# Mutating a minibinder against a protein arginine phosphatase

A lone phenylalanine lies in a loop of the target, low molecular weight protein arginine phosphatase from an Oscillospiraceae bacterium, in a site that mixes oily, polar and charged side chains. We follow a 93-residue minibinder against this site. Every structure and binding effect here is computed, and none is measured.

Target: MNIMFVCTGNTCRSPMAGGLFQSIDAEGGFEVSTAGISTHTPSPASENAVTVMAEMGVDISDHESRQITKEHIADADLILTMTSGHRNVLVDLFPQYSDKIFSLCEYAYGTDDDVSDPYGGDVDVYRHCATQLKDAVSAVYDKITSKGGTV

Starting binder: SIKYRAIRNGGFTYIYVEFPDGNFQILQTSTEIVQRIMDYARERGVDPDEVSEEELEELADYAMKLMLEKYGLNSEGLREHLKHVIPFMAKLQ

Predicted structure:
Amino acid sequence: MNIMFVCTGNTCRSPMAGGLFQSIDAEGGFEVSTAGISTHTPSPASENAVTVMAEMGVDISDHESRQITKEHIADADLILTMTSGHRNVLVDLFPQYSDKIFSLCEYAYGTDDDVSDPYGGDVDVYRHCATQLKDAVSAVYDKITSKGGTV
Amino acid sequence: SIKYRAIRNGGFTYIYVEFPDGNFQILQTSTEIVQRIMDYARERGVDPDEVSEEELEELADYAMKLMLEKYGLNSEGLREHLKHVIPFMAKLQ
């Protein structure tokens, strides 16, 4: 199953979400990818994101940002966006894929909350964001591994 | 030909640009920044149907200043993307 996490620039929220989900998926049953809606130049994950992930035992130091493509969307089985705004834009542009595109909090909790952009914040802002992401991706993992099967 | 769409959602404007080969880019920016670029163009007397190369460079410089101030973004890739979308922004009013 291919799960893609999406944020604006693919340097902060989505690399952290992807890394955290991959760390929870110890058996490697999922293929995890990330992308950005508005990415103009391949860039590393932000220094604060790398630092906070390392504190949690997750290595995203090799991350390179990428612009989401039609091929990425078609190939993914589930697309989880950091905000409802991201979801709404992708659904408007690609309505044929609407059934696999959700905001993270919508999929995890059934709420319309957004993962706020930590950009411009210090490492503590990134730690808070990482805690929110860990809780949400854990809920996603539990949902698709325990409640997706009726047995 | 290049195709454009604009989508407003919350305080953001998303400008979709599709190139002839089918690849696309999306610029996410605040709706306020889009409005400030439009106000700047209008103040300069820029005709949205006939943006000169000199006017385009001036508007791109202004837009890059706003993106740097708001988001800390400053790249040649972003500047080139802005130059593609600025004439379309000028027509959104």
């Amino acid at each position: 199953m291919n799960i893609m996490f999406v944020c604006t620039g693919n340097t902060c929220r989505s690399p952290m979400a992807g890394g955290l989900f991959q760390s929870i998926d110890a058996e490697g049953g999922f293929e995890v990818s990330t992308a950005g809606i508005s990415t103009h130049t391949p860039s590393p994950a932000s220094e604060n994101a790398v630092t906070v992930m390392a504190e949690m035992g997750v290595d995203i130091s090799d991350h390179e940002s990428r612009q989401i493509t039609k091929e990425h969307i078609a190939d993914a089985d589930l697309i989880l966006t950091m905000t409802s705004g991201h979801r709404n834009v992708l659904v408007d542009l690609f309505p044929q894929y609407s059934d696999k595109i959700f905001s993270l909090c919508e999929y995890a909790y059934g709420t319309d909350d957004d993962v706020s952009d930590p950009y411009g914040g210090d490492v503590d802002v990134y730690r808070h964001c990482a805690t929110q992401l860990k809780d949400a991706v854990s809920a996603v993992y539990d949902k698709i591994t325990s409640k997706g099967g009726t047995v | 030909s290049i195709k454009y769409r604009a989508i407003r959602n919350g305080g953001f404007t998303y400008i979709y640009v599709e190139f002839p080969d089918g690849n696309f880019q999306i610029l996410q920016t605040s709706t306020e920044i889009v409005q400030r670029i439009m106000d700047y163009a209008r103040e300069r007397g820029v005709d949205p149907d006939e943006v000169s190369e000199e006017e385009l460079e001036e508007l791109a410089d202004y837009a890059m200043k706003l993106m740097l101030e708001k988001y800390g973004l400053n790249s040649e890739g972003l500047r080139e993307h802005l130059k593609h979308v600025i004439p379309f922004m000028a027509k959104l009013q």

The binder's first strand sets Arg5 and Ile7 against a target helix, and its second contributes Tyr14, Tyr16 and Glu18. The third lays Phe24, Ile26 and Gln28 along the target's loops, while binder helices reach the target's His40 and Tyr119.

All mutations are in the binder. Each mutant is compared with the parent sequence, meaning the best design so far.

## Phenylalanine 24 to histidine, isoleucine 26 to lysine

What happens when two oily side chains turn polar?

Prediction: The modelled interaction gets much weaker. In the parent sequence, Phe24 rests against the target's Ile68, Thr69, Lys70 and Phe94, and Ile26 against its Ile37 and Leu93. The mutant has no reliable placement, perhaps because burying polar groups there is costly.

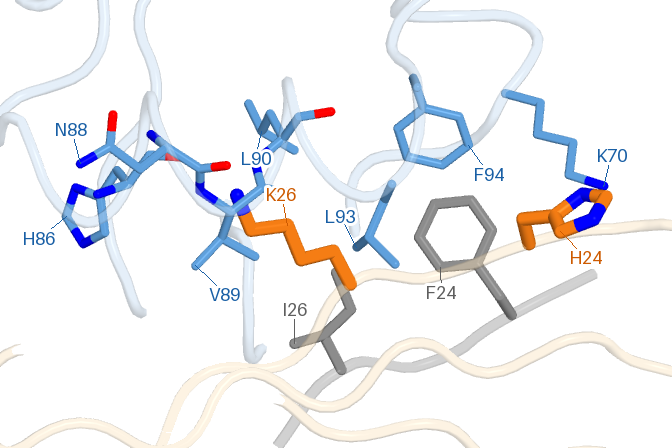
Histidine 24 and lysine 26 overlaid on the earlier pose near the target's Lys70, Leu93 and Phe94, with old side chains gray, new ones orange and target residues blue. Only one of the repeated predictions is pictured each time, with dashes for its possible hydrogen bonds; the discussion ignores those that don't recur across predictions.

## Isoleucine 7 to phenylalanine, phenylalanine 24 to serine

How does the binder fare with a ring added and another removed?

Prediction: It is far less likely to bind, by the model, and its position becomes uncertain. Ile7 normally fits against the target's Val89, Asp92 and Leu93. A ring might crowd them, while serine offers little to replace Phe24.

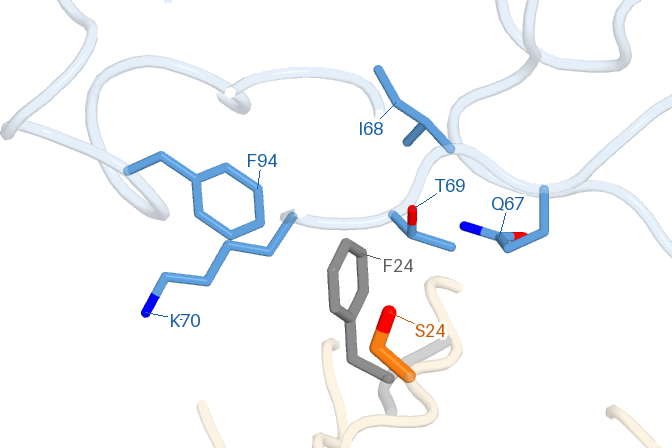
Phenylalanine 24 to serine, beside the target's Ile68, Lys70 and Phe94.

## Isoleucine 26 to valine, leucine 27 to glutamine

What follows from changing these third-strand neighbors?

Prediction: The modelled interaction weakens sharply, with no dependable pose. Valine shortens the side chain facing the target's Ile37 and Leu93. Leu27 only grazes the target's Ser38 and His40, so glutamine may instead disturb the binder's own fold.

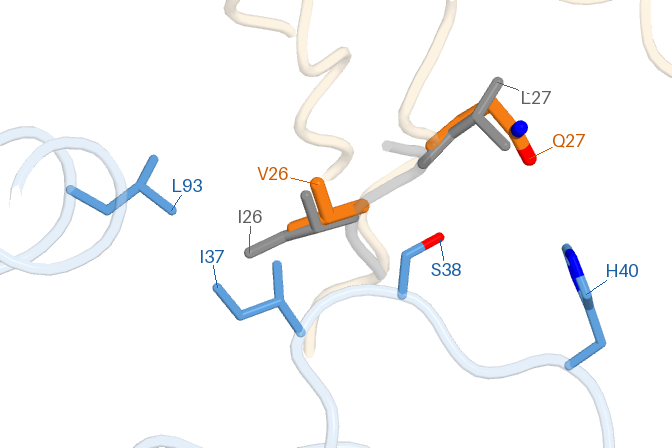
Isoleucine 26 to valine and leucine 27 to glutamine, near the target's Ile37, Ser38, His40 and Leu93.

## Phenylalanine 24 to methionine, isoleucine 26 to leucine

What if both positions change shape but stay oily?

Prediction: The modelled interaction is about unchanged, so the parent sequence stays. Met24 keeps the target's Thr69, Lys70 and Phe94 but loses Ile68. Leu26 still covers the target's Ile37 and Leu93, its backbone hydrogen bond moving from Ser38 to Gln67. Elsewhere, the binder's Tyr16 gains the target's Phe94, and its Tyr71 loses a backbone bond to Tyr119.

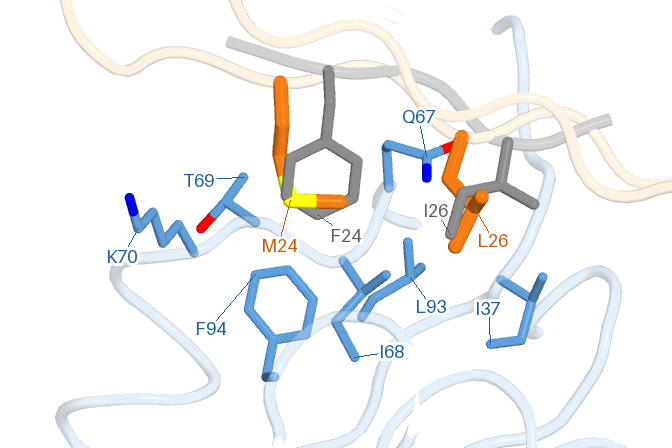
Methionine 24 and leucine 26 among the target's Ile37, Lys70, Leu93 and Phe94.

## Isoleucine 7 to arginine, phenylalanine 24 to methionine, isoleucine 26 to leucine, histidine 81 to asparagine

How does the same pair do with two more mutations?

Prediction: Binding becomes much less likely, by the model, which cannot place the binder with confidence. The pair alone is tolerated, so suspicion falls on the additions. Arg7 brings charge to the target's oily Val89 and Leu93, and Asn81 removes a ring that touches and hydrogen-bonds to its His40.

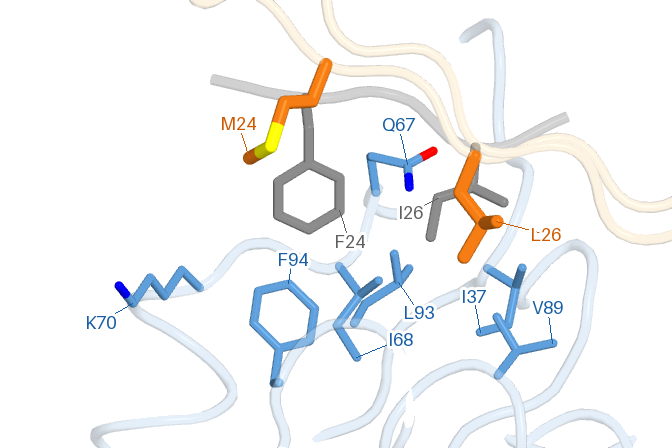
Methionine 24 and leucine 26 near the target's Ile37, Leu93 and Phe94.

## Glutamate 18 to aspartate, phenylalanine 24 to threonine

What is the effect of two smaller side chains?

Prediction: The modelled interaction is far weaker, and no clear pose emerges. Glu18 forms a salt bridge with the target's Lys70, which Phe24 also touches. Aspartate keeps the charge but may fall short, and threonine offers less nonpolar surface.

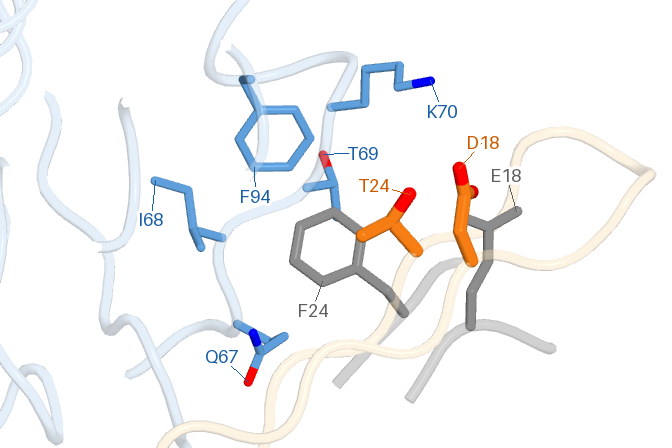
Aspartate 18 and threonine 24 near the target's Lys70 and Phe94.

## Isoleucine 26 to methionine, serine 75 to alanine

What comes of a flexible strand residue and a trimmed loop residue?

Prediction: By the model, this mutant is much less likely to bind. Its placement is unresolved. Ser75 only brushes the target's His40 and Thr41, making methionine's fit against the target's Ile37 and Leu93 a plausible problem, though an unproven one.

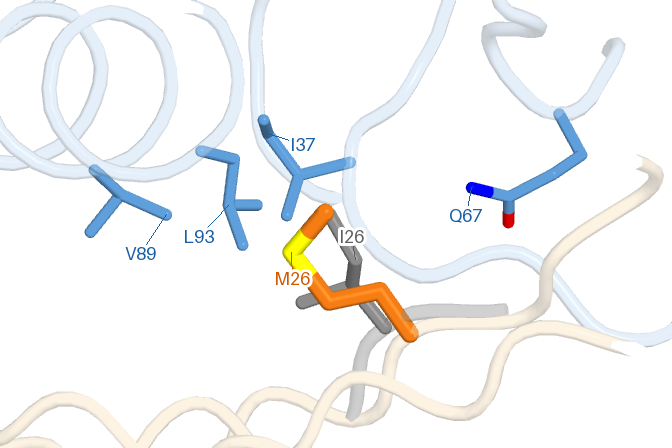
Isoleucine 26 to methionine, near the target's Ile37 and Leu93.

## Isoleucine 7 to valine, tyrosine 16 to phenylalanine

What does removing a methyl and a hydroxyl do?

Prediction: The modelled interaction gets weaker, and the pose is doubtful. Ile7 and Tyr16 both lean on the target's Leu93, so trimming them may loosen the fit around that helix.

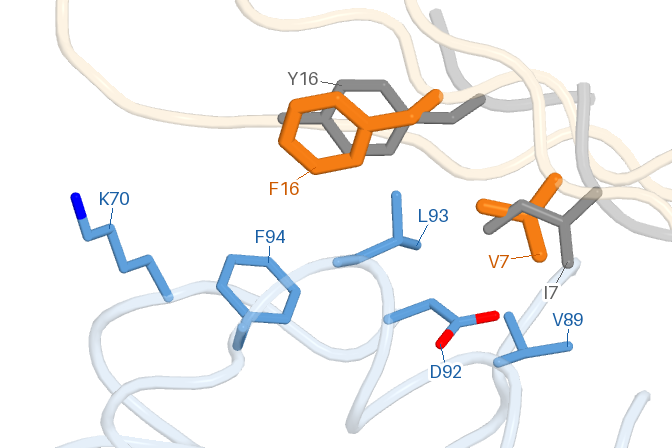
Valine 7 and phenylalanine 16 near the target's Val89, Asp92 and Leu93.

## Isoleucine 2 to proline, asparagine 9 to glutamate

How do these changes near the chain's start play out?

Prediction: The modelled interaction gets stronger, and this mutant becomes the parent sequence. Asn9 hardly reaches the target's Gly85 and Asn88. The longer Glu9 lies against both and Val89, and hydrogen-bonds to Asn88. That probably helps, although Pro2, with no lasting target contact, could contribute indirectly.

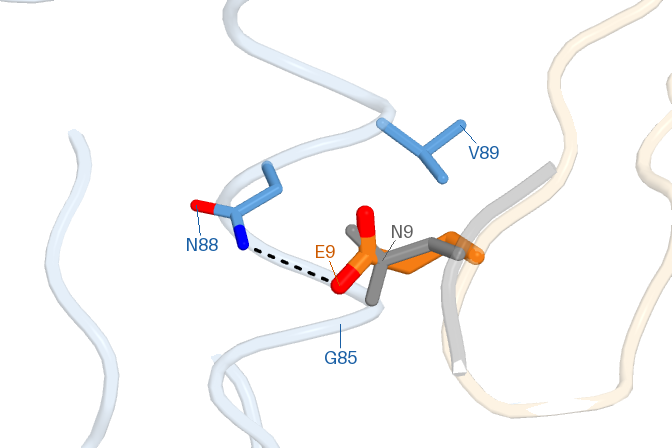
Asparagine 9 to glutamate, beside the target's Gly85, Asn88 and Val89.

## Tyrosine 14 to tryptophan, glutamate 18 to glutamine

What do a larger ring and a neutralized charge bring?

Prediction: The modelled interaction gets much weaker. Trp14 keeps the target's Ile37 and Val89 and adds Gly85 and His86, but Gln18 loses the Lys70 salt bridge. The binder's Glu9 and Tyr16 gain hydrogen bonds, while its Arg5 and Ile7 slip off the target's Leu93. The new contacts apparently cannot replace the old.

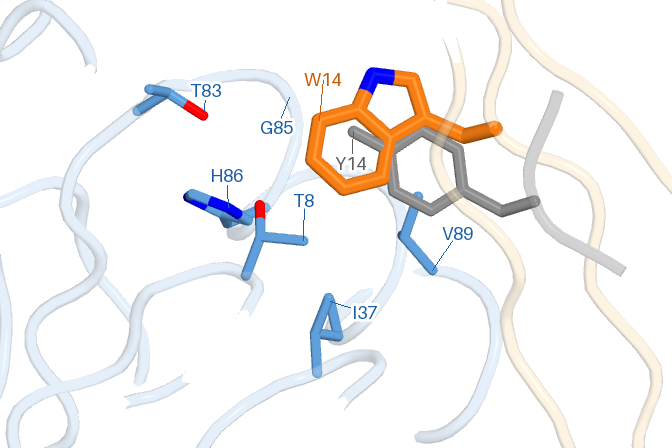
Tyrosine 14 to tryptophan, among the target's Ile37, Gly85, His86 and Val89.

## Phenylalanine 12 to leucine, glutamine 28 to glutamate

What happens when a ring goes and an amide becomes an acid?

Prediction: The mutant is more likely to bind, by the model, and both mutations carry forward. Glu28 retains glutamine's hydrogen bonds to the target's Thr8 and Ser38, the latter through the backbone, and adds one to His86. A carboxylate is a good acceptor for histidine, which may explain the gain. Position 12 has no steady target contact either way.

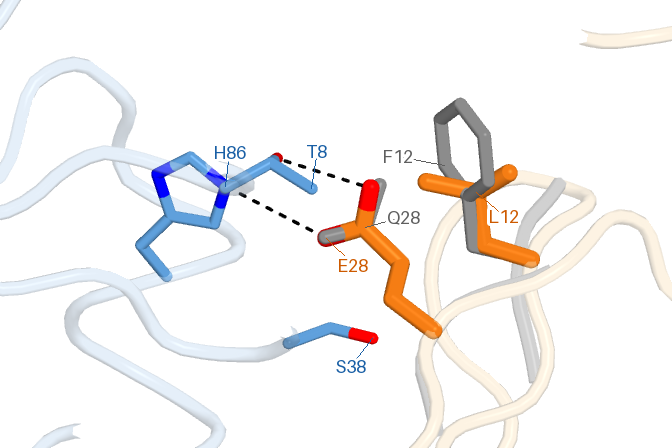
Glutamine 28 to glutamate and phenylalanine 12 to leucine, shown with the target's Thr8, Ser38 and His86.

## Tyrosine 14 to phenylalanine, isoleucine 26 to leucine

How do two conservative swaps combine?

Prediction: A large weakening of the modelled interaction follows. Phe14 trades the target's Ile37 for Gly85, and Leu26 loses Leu93 and the Ser38 backbone bond. Despite small gains nearby, the binder's Arg5 and Ile7 again leave the target's Leu93. Leu26 is tolerated in an earlier mutant, so Phe14 or the combination may be responsible.

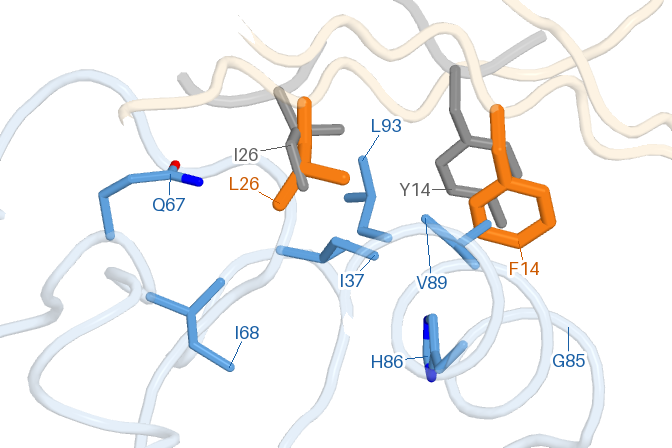
Phenylalanine 14 and leucine 26 near the target's Ile37, Val89 and Leu93.

## Glutamate 18 to aspartate, phenylalanine 24 to leucine

How does aspartate fare with leucine as its partner?

Prediction: Binding is far less likely, by the model, with no trustworthy pose. Position 24 stays oily this time, hinting that shortening the acid facing the target's Lys70 matters, although leucine may also fit poorly.

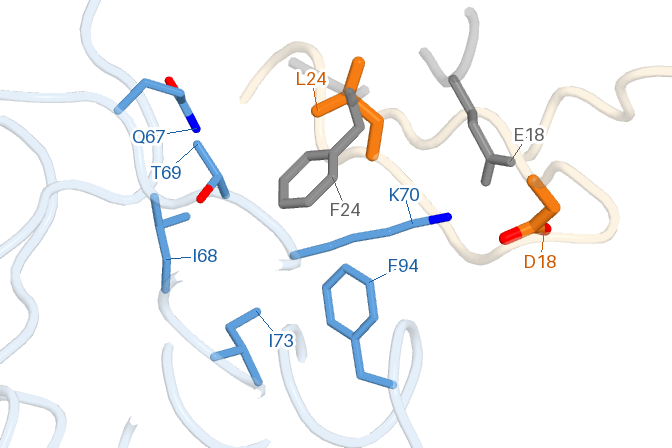
Aspartate 18 and leucine 24 overlaid on the earlier pose near the target's Lys70 and Phe94.

## Methionine 38 to lysine, glutamate 54 to aspartate, histidine 81 to leucine, histidine 84 to tyrosine

What results from mutations across the binder's helices?

Prediction: The modelled interaction strengthens, giving a new parent sequence. Of these positions, only 81 steadily touches the target, and leucine stays against His40 while giving up histidine's hydrogen bond. The binder's Ser75 now settles against the target's Thr41. These contacts do not clearly explain the gain or single out a mutation.

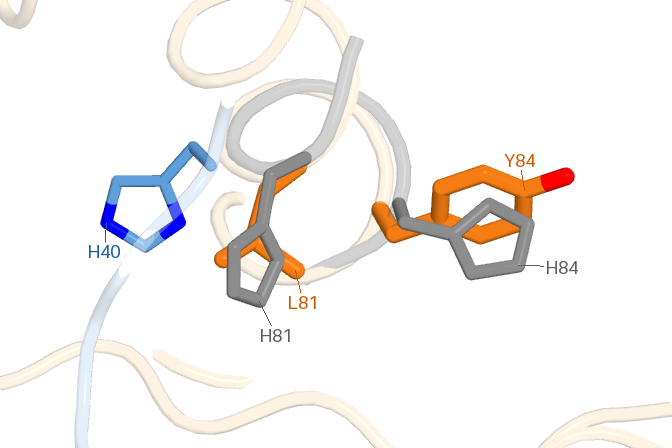
Histidine 81 to leucine and histidine 84 to tyrosine, shown with the target's His40.

## Isoleucine 7 to valine, arginine 36 to lysine

How does valine do alongside a swap of positive residues?

Prediction: The modelled interaction gets weaker. Val7 keeps the target's Asp92 but loses Val89 and Leu93, although the binder's Arg5 gains a hydrogen bond to Asp92's backbone. Position 36 has no steady target contact, and both Val7 mutants fall behind, suggesting that isoleucine's extra carbon matters.

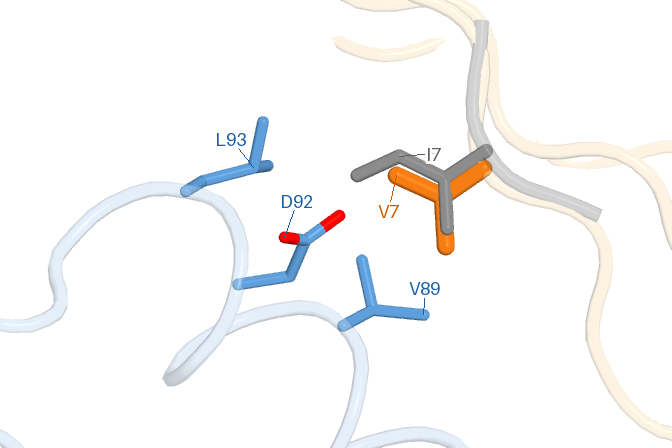
Isoleucine 7 to valine, beside the target's Val89, Asp92 and Leu93.

## Phenylalanine 24 to methionine, isoleucine 26 to valine, leucine 27 to phenylalanine, glutamate 28 to arginine

What does rewriting the third strand do?

Prediction: The model finds binding much less likely and offers no convincing pose. Arg28 reverses the charge facing the target's Thr8 and His86, and Val26 appears in another poor mutant. Either could contribute, as could the bulkier Phe27.

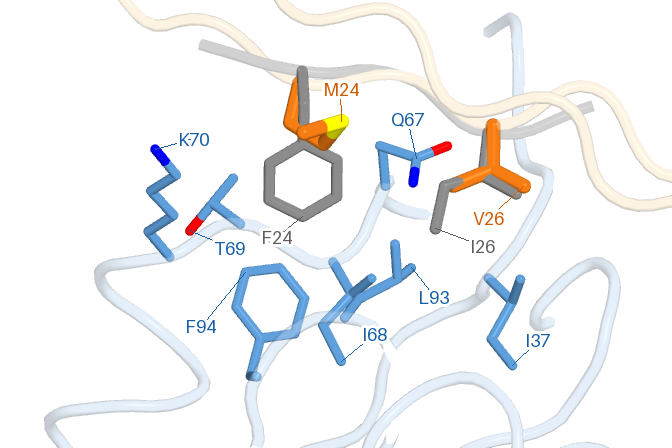
Methionine 24 and valine 26 overlaid on the earlier pose near the target's Ile37, Lys70 and Phe94.

## Phenylalanine 24 to isoleucine, glycine 77 to serine

What if a ring becomes a branched chain and a glycine gains a side chain?

Prediction: The modelled interaction holds about level, and the parent sequence is kept. Ile24 retains the target's Thr69 and Lys70 but loses Ile68 and Phe94. Ser77 now touches the target's His40 and hydrogen-bonds to its backbone, while the binder's Gly72 loses a backbone bond to Tyr119. Gains and losses may cancel.

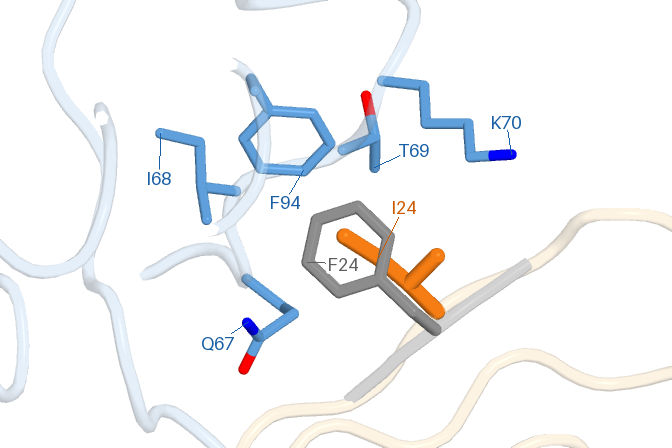
Phenylalanine 24 to isoleucine, near the target's Thr69, Lys70 and Phe94.

## What the target wants from a binder

The best design carries Pro2, Glu9, Leu12, Glu28, Lys38, Asp54, Leu81 and Tyr84. It has a confident predicted interface and is far more likely to bind than the starting binder, by the model.

Final binder: SPKYRAIREGGLTYIYVEFPDGNFQILETSTEIVQRIKDYARERGVDPDEVSEDELEELADYAMKLMLEKYGLNSEGLRELLKYVIPFMAKLQ

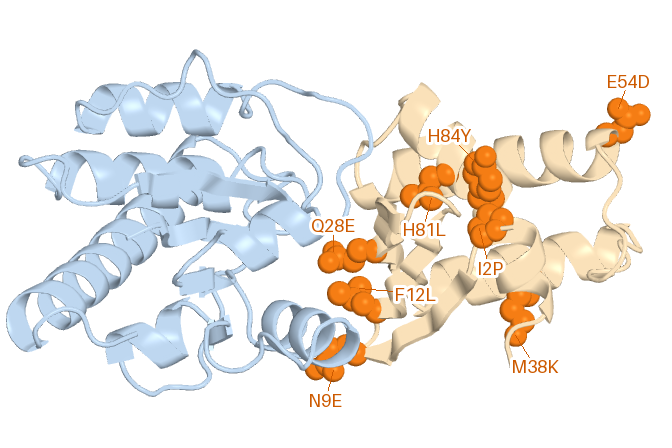
The final complex, with the target pale blue, the binder pale orange and mutated side chains as orange spheres.

The predictions favor an oily center, with the binder's Ile7, Tyr14, Tyr16 and Ile26 covering the target's Ile37, Val89 and Leu93. Position 24 suits a large nonpolar side chain near the target's Lys70 and Phe94: phenylalanine stays, though methionine and isoleucine appear in mutants that break even.

Around that center, they favor long charged side chains: Arg5 for the target's Asp92, Glu9 for its Asn88, Glu18 for its Lys70, and Glu28 for its Thr8 and His86. Leucines at binder positions 78 and 81 suit the target's His40.

The predictions discourage polar residues at binder positions 7, 24 and 26, valine at 7 or 26, a different ring at 14, and a shorter or neutral residue at 18. These mutations all come in combinations, so each warning is an inference.